User: How does this starting nanobody sit on its target, a bacterial DinB-like domain-containing protein?

Nanobody: EVQLVESGGRLVRTGGSLRLSCAASGFIFSILYMGWFRQAPGKEREVVAAIFWVDGLAWHADFVKGRFTISRDNAKNTVYLQMNSLKPEDTAVYYCAAIDGEELYRPGEYQYWGQGTQVTVSS

Target: MPSKTRRGGQPMQERPQNHEVPDYEKPYVGAVPDGDLLAILEGQQADMLGLLDTLAEEQLEFRYAPGKWSIRQVIGHVADNERILAYRLLRFARGDATELPGYDENLLVAEGPFTSWTRAQAAADYSAVRQATLTLLRGLRPEDWQREGVANGLRHSVLLLACVIAGHEKHHLNILRERYLRE

Predicted structure:
């Protein structure tokens, strides 16, 4: 009989308990559907790349209101956030208890190369970031998922960081569909 | 611009209940989620609860879990905070806030704030 246990003996459908999630991240964690987190991240990659494929180059500059990011900037920000959270995840998973800072997303978007990217460049950066996250997660031992550190002043487990990567992207996918694309 | 108007703050006894309302008006189509914050004298403003405008997903701070409930009424563009089992430490000015940004809410990231409504819980 096939086991439901995979990769290091732990299924990827567990979620942090509610008291383990900082209050401001509960909405992101709540946006993650049930199921294996790696499969969810792979599915969300297909969703984002599929969305990019539906857009003309000039649509990537669209902003649905004054002061909002362009579509290109939103996608670049999603990849930036994943890089930073995966960095935190890597260090905590390997027992590095150094407290890690937050970051200024507006600064990173403003100084990022996103306004000069073609659709293909945006897709390539996003895909490379996602693949790096996936290989990192595949390498985790079961005990690594519960290891913790402090980032942006709050305690995070490896499991929580993985959930926030997925939920933060889901949040932006929903915004892209409902505000930018009016779906 | 978006305008937020809170109402419902008053004096209540310990153990009592109170419902706060926050009516949003203006160009509200840009709002992604709304939250309730509170600030007691001499303390920093802290988040109480928040709700995603788009899908209605809500969350509550641990210190109010089981006692406070955030909800929305899309037809009235209004967000509520139902406050039960009130304690003296809940005494604060309560603010409704909205963010039209793309990110996690933090007090410095909310762009629209109401004027606040005083909640006082007596012993």
């Amino acid at each position: 009989m096939p086991s439901k246990t995979r990769r290091g003996g732990q299924p990827m459908q567990e979620r942090p308990q509610n008291h383990e999630v900082p209050d401001y991240e509960k909405p992101y964690v709540g946006a993650v559907p049930d199921g294996d987190l790696l499969a969810i991240l792979e599915g969300q990659q297909a969703d984002m790349l599929g969305l990019l494929d539906t857009l003309a180059e000039e649509q990537l500059e669209f902003r649905y209101a004054p002061g909002k990011w362009s579509i290109r900037q939103v996608i670049g920000h999603v990849a930036d956030n994943e890089r930073i959270l995966a960095y935190r995840l890597l260090r905590f998973a390997r027992g590095d208890a150094t407290e890690l800072p937050g970051y200024d997303e507006n600064l990173l978007v403003a100084e990022g190369p996103f306004t000069s990217w073609t659709r293909a460049q945006a897709a390539a950066d996003y895909s490379a970031v996602r693949q790096a996250t996936l290989t990192l997660l595949r390498g985790l031992r079961p005990e690594d998922w519960q290891r913790e550190g402090v980032a942006n002043g709050l305690r995070h487990s490896v499991l929580l960081l993985a959930c926030v990567i997925a939920g933060h992207e889901k949040h932006h996918l929903n915004i892209l569909r409902e505000r930018y694309l009016r779906e | 611009e978006v305008q937020l108007v809170e109402s419902g703050g008053r004096l209540v006894r310990t153990g009592g209940s109170l419902r706060l309302s926050c009516a949003a008006s203006g160009f509200i189509f840009s709002i992604l989620y709304m939250g309730w914050f509170r600030q007691a004298p001499g303390k920093e403003r802290e988040v109480v609860a928040a709700i995603f405008w788009v899908d209605g997903l809500a969350w509550h701070a641990d210190f109010v879990k089981g006692r406070f409930t955030i909800s929305r009424d899309n037809a009235k563009n209004t967000v509520y905070l139902q406050m039960n089992s009130l304690k003296p430490e809940d005494t604060a000015v309560y603010y409704c806030a909205a963010i039209d940004g793309e990110e996690l809410y933090r007090p410095g990231e909310y762009q629209y704030w109401g004027q606040g409504t005083q909640v006082t819980v007596s012993s």

Model: All structures and binding changes here come from a computational model assessing predicted interfaces, not from measurement. Numbering is sequential along each chain, with no antibody scheme.

In the binder's CDR1, Phe29 and Ile31 make backbone hydrogen bonds to target Arg179, and Leu32 rests on target Ile175. In CDR2, Phe52, Leu57 and Trp59 cover the target stretch from Asp23 to Ala31, while Val54 meets target Glu178. In CDR3, Glu102 lies against target Lys68 and Trp69, and Glu103 hydrogen-bonds to target His77 and His168. Binder Leu104 and Tyr105 touch target Tyr28 and Tyr24 respectively, and binder Arg106 forms a salt bridge with target Glu105.

User: Each round compares a binder substitution with the baseline, the best design so far. What does glutamine in place of Glu103 do?

Model: It is expected to reduce affinity greatly, so the start remains the baseline. Glutamate bonds to target His77 and His168, whereas the glutamine variant cannot be placed reliably. The side chains are similar in size, which suggests that the charged carboxylate matters.

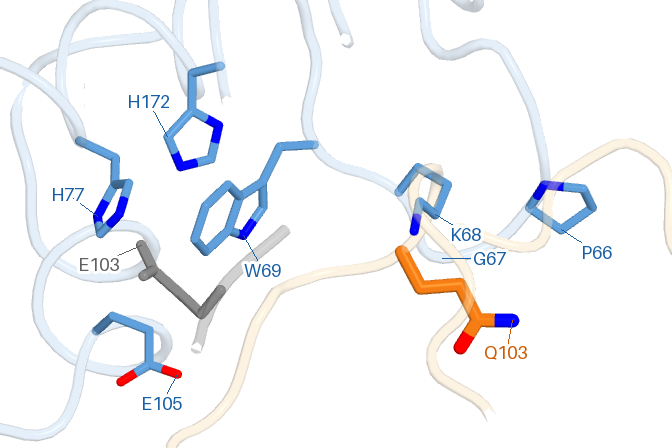
Glutamine (new, orange) in place of Glu103 (old, gray), overlaid on the earlier pose, with target residues in blue, including His77, Glu105 and His172. Only one of the repeated predictions is pictured each time, with dashes for its possible hydrogen bonds; only those that persist from model to model count as bonds in the text.

User: What about leucine in place of Trp53?

Model: Predicted affinity rises, and this becomes the baseline. Both side chains only graze target Arg179. Elsewhere, binder Ser30 gains a backbone hydrogen bond to target Lys68, and binder Phe52 and Val54 reach target Ile175 and Asn174 respectively. A smaller residue may let its neighbors settle closer.

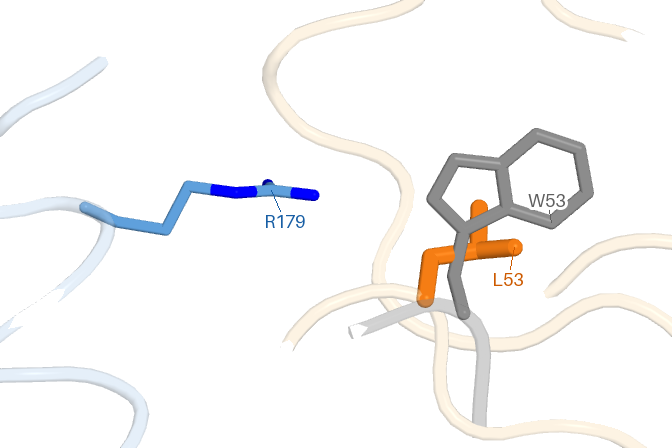
Leucine in place of Trp53, near target Arg179.

User: And lysine in place of Glu103?

Model: This is expected to be a weaker binder. In the baseline, glutamate hydrogen-bonds to target Tyr28, His77, His168 and His172; lysine merely brushes target Glu105. Binder Phe27 gains contact with target Pro66, but nearby CDR3 hydrogen bonds disappear. A positive amine probably cannot replace an acceptor among these histidines.

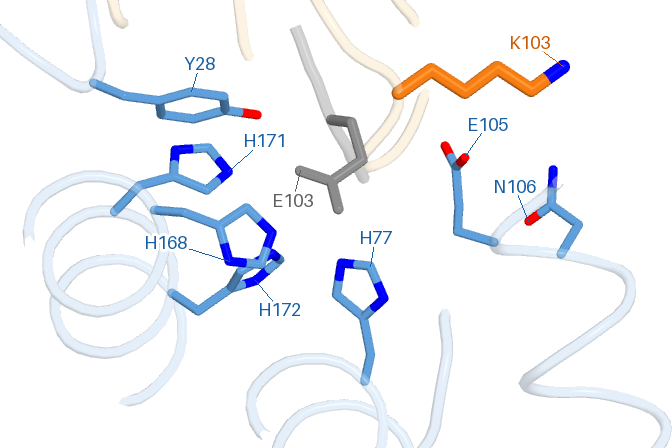
Lysine in place of Glu103, with target Tyr28, His77, Glu105, His168 and His172.

User: How does lysine in place of Phe52 fare?

Model: Predicted affinity falls sharply. The baseline's ring lies against target His171 and Ile175, and no dependable pose emerges with lysine. Burying a charge against that partly nonpolar surface is a likely cost.

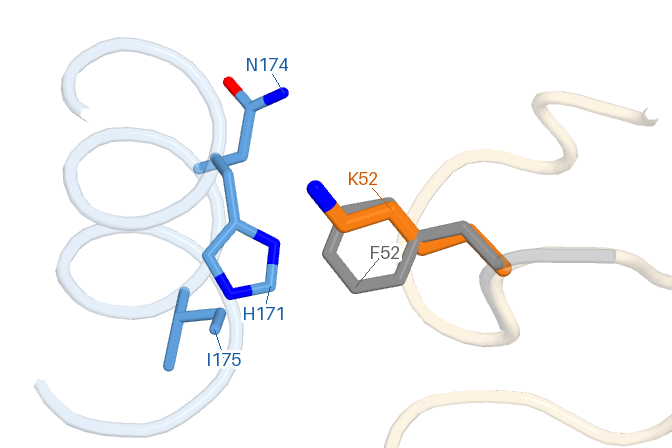
Lysine in place of Phe52, overlaid on the earlier pose, with target His171, Asn174 and Ile175.

User: And asparagine in place of Phe52?

Model: That is predicted to be damaging. Asparagine hardly reaches target His171 and loses Ile175, so it seems too short and polar to cover the patch.

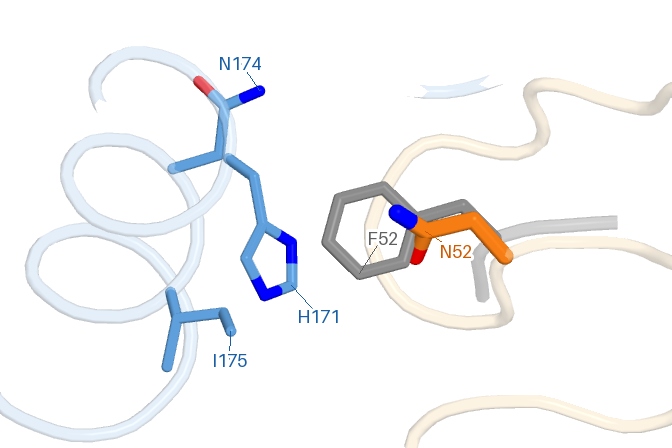
Asparagine in place of Phe52, with target His171, Asn174 and Ile175.

User: What happens with leucine in place of Phe29?

Model: Predicted affinity is about the same, and the baseline stands. Leucine trades packing against target Tyr64 and Arg179 for Ala65, while keeping the backbone bond to Arg179. That bond needs no aromatic ring, which may explain the tolerance.

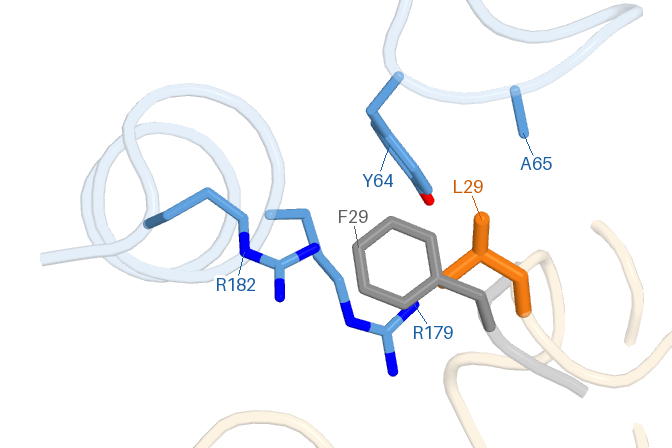
Leucine in place of Phe29, with target Tyr64, Ala65 and Arg179.

User: Alanine in place of Ser30?

Model: It is predicted to be tolerated, with no advantage, so serine stays. The backbone bond to target Lys68 survives without the hydroxyl. Binder Asp100 loses its salt bridge to that lysine, apparently at little net cost.

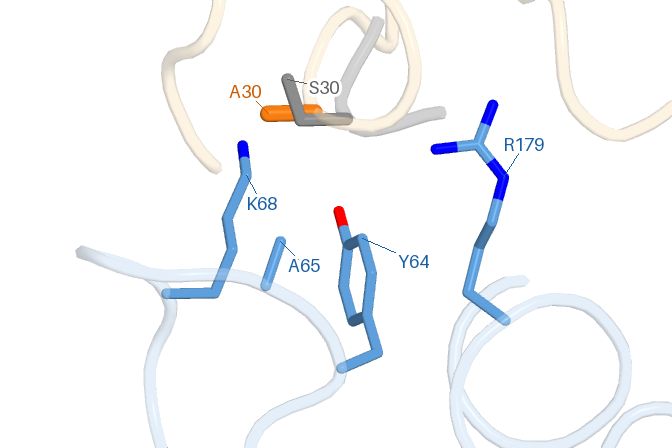
Alanine in place of Ser30, with target Tyr64, Ala65, Lys68 and Arg179.

User: What does lysine in place of Arg106 do?

Model: Predicted affinity is essentially unchanged, and arginine stays. Both positive side chains lean on target Tyr24. Only arginine hydrogen-bonds to the backbone of target Asn152, so that bond appears dispensable.

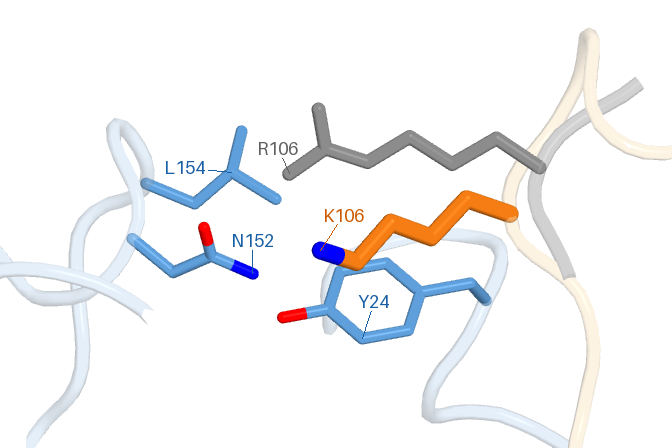
Lysine in place of Arg106, with target Tyr24, Asn152 and Leu154.

User: How about threonine in place of Ile31?

Model: This is expected to be a much weaker binder. Isoleucine makes a backbone hydrogen bond to target Arg179, while the variant has no trustworthy placement. A backbone contact does not explain such sensitivity; perhaps the nonpolar side chain supports the loop's shape.

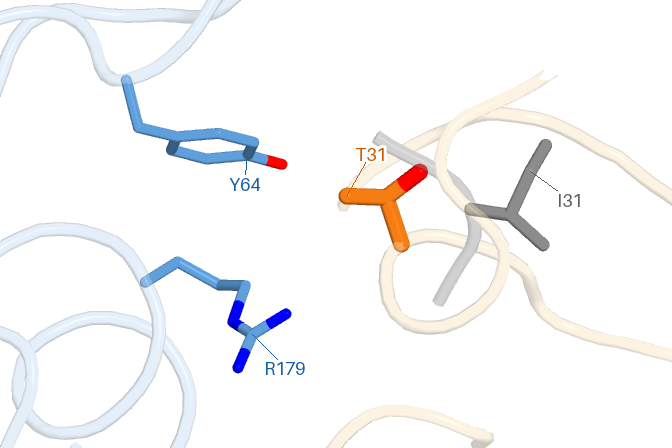
Threonine in place of Ile31, with target Tyr64 and Arg179.

User: And glycine in place of Asp55?

Model: Predicted affinity holds roughly level, leaving the baseline as it is. Aspartate's hydrogen bond to target Asn174 gives way to a backbone bond to target Glu178, and binder Phe52 exchanges target Ile175 for Pro27 and Tyr28. The gains and losses may cancel.

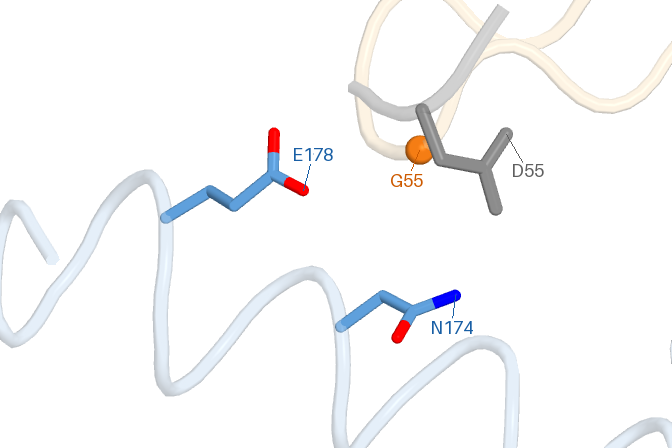
Glycine in place of Asp55, with target Asn174 and Glu178.

User: What comes of serine in place of Glu103?

Model: Predicted affinity is lower. Serine hydrogen-bonds to target Asn106 but gives up glutamate's bonds to target Tyr28 and the histidines. It presumably lacks the reach and charge for that site.

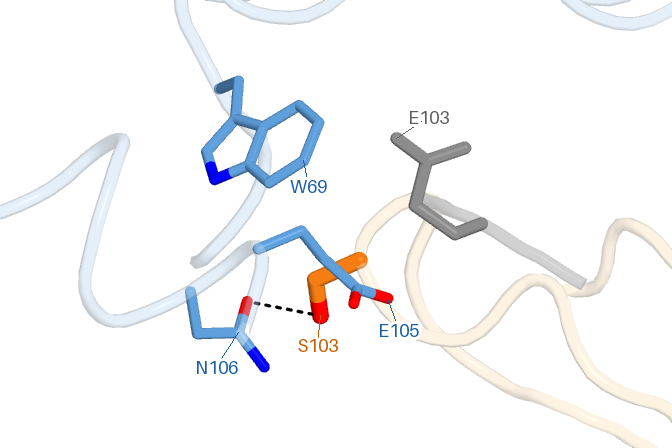
Serine in place of Glu103, with the old binder overlaid on the new pose, near target Trp69, Glu105 and Asn106.

User: What about tryptophan in place of Leu104?

Model: It is expected to enhance affinity greatly, and joins Leu53 in the baseline. Leucine touches target Pro27 and Tyr28, with a backbone bond to the latter; tryptophan lies across target Asp23 and Pro27. Aromatic rings stack well on proline, so the broad indole may suit this helix face.

Binder Glu102 also gains a hydrogen bond and packing with target His171, which may contribute. In exchange, binder Leu32 leaves target Ile175, and binder Asp55 and Asp62 lose their bonds to target Asn174 and Asn18.

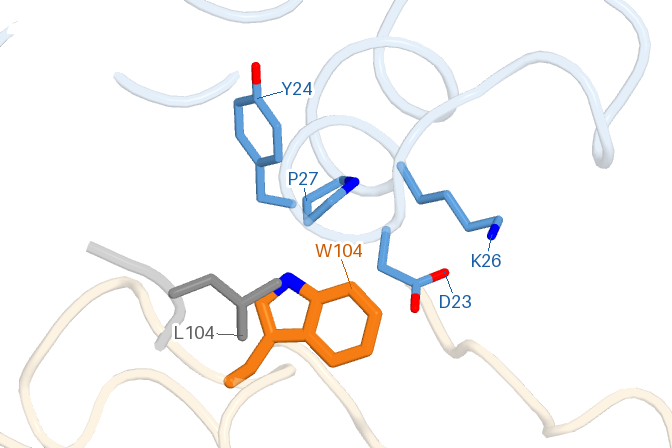
Tryptophan in place of Leu104, with the old binder overlaid on the new pose, near target Asp23, Tyr24, Lys26 and Pro27.

User: And phenylalanine in place of Leu57?

Model: The substitution is predicted to be advantageous and is carried forward. Leucine meets target Gly30, whereas phenylalanine rests on target Lys26 and Pro27, and binder Trp59 loses contact with that lysine. The ring plausibly offers a wider surface to the proline and the lysine's hydrocarbon stem.

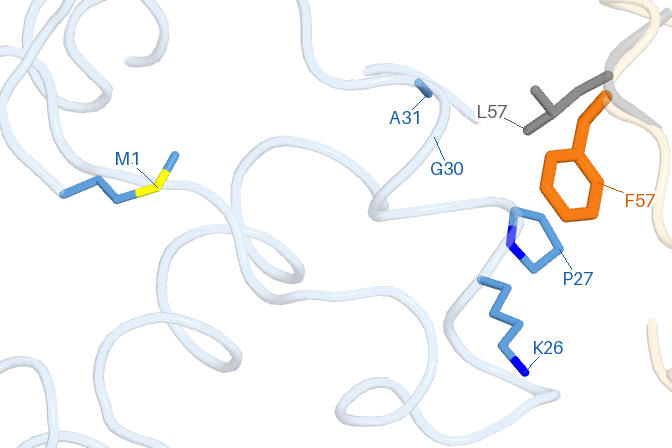
Phenylalanine in place of Leu57, with target Lys26, Pro27, Gly30 and Ala31.

User: How does tyrosine in place of Ile31 fare?

Model: Predicted affinity falls. The backbone bond to target Arg179 persists, so the contacts leave this unexplained. As with threonine, the loop itself may accommodate isoleucine better.

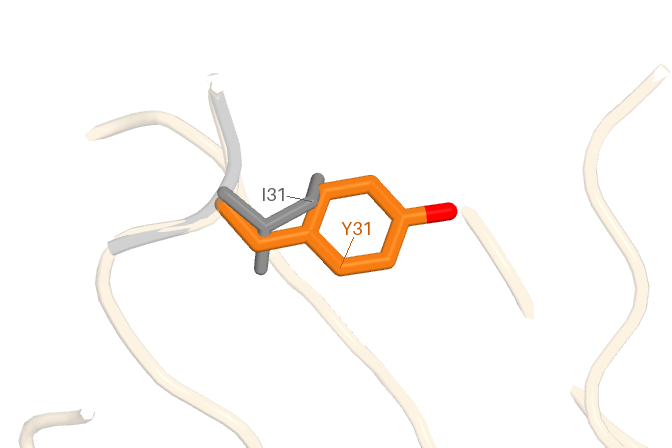
Tyrosine in place of Ile31, with no target residue close enough to draw.

User: Methionine in place of Ser30?

Model: Predicted affinity barely moves, so serine remains. The backbone bond to target Lys68 holds, and binder Phe29 gains contact with target Tyr64. Together with the alanine round, this suggests position 30 works mainly through its backbone.

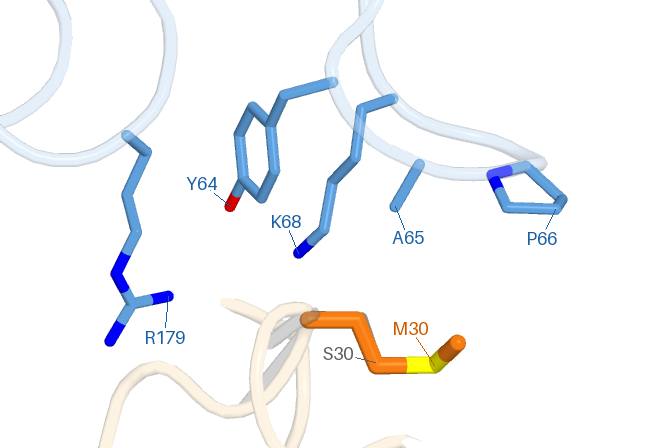
Methionine in place of Ser30, with target Tyr64, Pro66, Lys68 and Arg179.

User: What does serine in place of Phe29 do?

Model: It is predicted to be tolerated but neutral, and is not kept. Even this small polar residue preserves the backbone bond to target Arg179, again implying that the ring adds little.

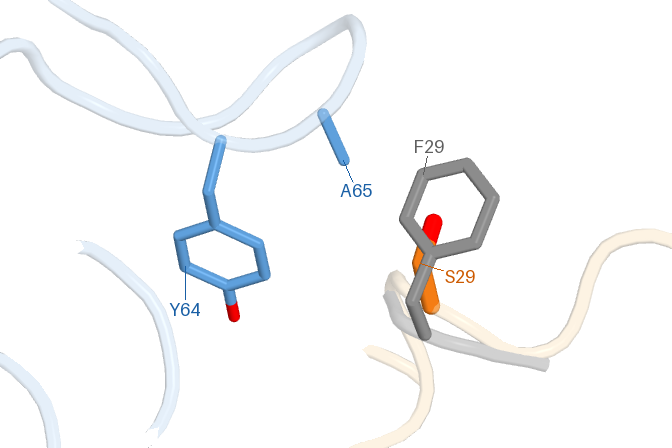
Serine in place of Phe29, with target Tyr64 and Ala65.

User: And tyrosine in place of Phe52?

Model: It is expected to reduce affinity. Tyrosine still lies against target His171 and Ile175 and adds a hydrogen bond to the histidine, so the contacts alone do not account for the loss. Stripping water from the hydroxyl may cost more than the bond returns.

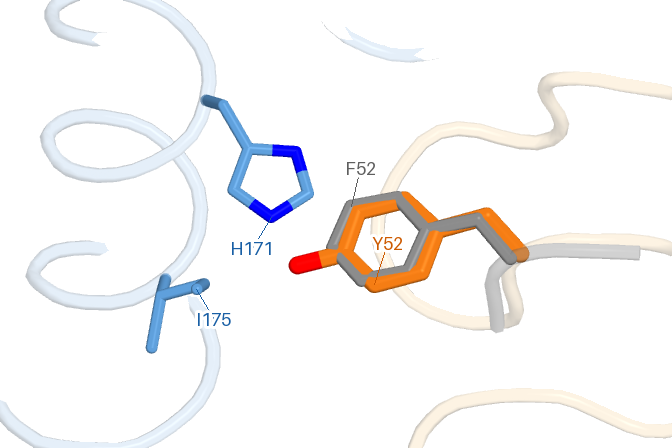
Tyrosine in place of Phe52, with target His171 and Ile175.

User: What happens with alanine in place of Trp104?

Model: Predicted affinity is far lower. Alanine loses target Asp23 and makes the same contacts as leucine, with target Pro27 and Tyr28. Binder Glu102 loses its hold on target His171, although some earlier contacts return elsewhere. The large ring seems to support a more favorable arrangement than either smaller residue.

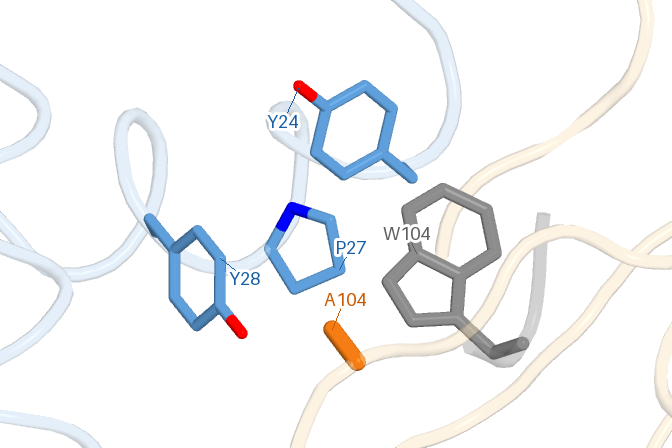
Alanine in place of Trp104, with the old binder overlaid on the new pose, near target Tyr24, Pro27 and Tyr28.

User: Which design ranks highest overall?

Model: The one with leucine in place of Trp53, phenylalanine in place of Leu57 and tryptophan in place of Leu104. It is expected to be a much stronger binder than the start, and its interface is modelled with confidence.

Its sequence: EVQLVESGGRLVRTGGSLRLSCAASGFIFSILYMGWFRQAPGKEREVVAAIFLVDGFAWHADFVKGRFTISRDNAKNTVYLQMNSLKPEDTAVYYCAAIDGEEWYRPGEYQYWGQGTQVTVSS

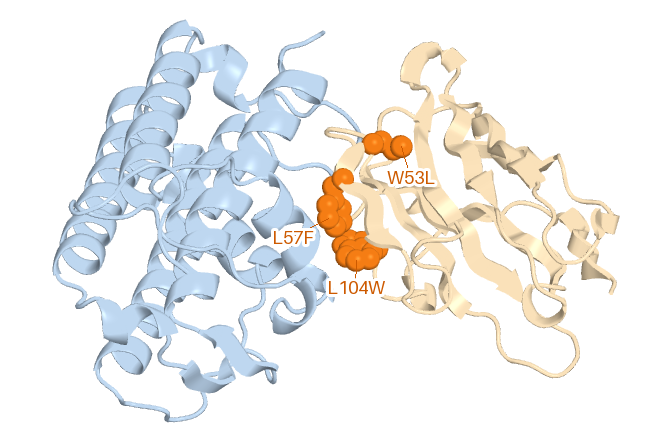
The whole final complex, with the target pale blue, the binder pale orange and the side chains that differ from the start as orange spheres.

User: What does this target want from a binder?

Model: The predictions favor aromatic side chains around target Pro27, with tryptophan at binder position 104 and phenylalanine at 57. Against target His171 and Ile175, they favor phenylalanine at binder position 52, followed by leucine over tryptophan at 53. Glutamate is preferred at binder position 103, although those comparisons precede Trp104, and Glu103 is not among the final design's contacts.

CDR1 holds target Lys68 and Arg179 through backbone bonds. Binder positions 29 and 30 accept varied side chains, but 31 favors isoleucine over threonine or tyrosine. The predictions also argue against shrinking residue 104, removing the carboxylate at 103, or putting charged or polar groups at 52, even when they add a hydrogen bond.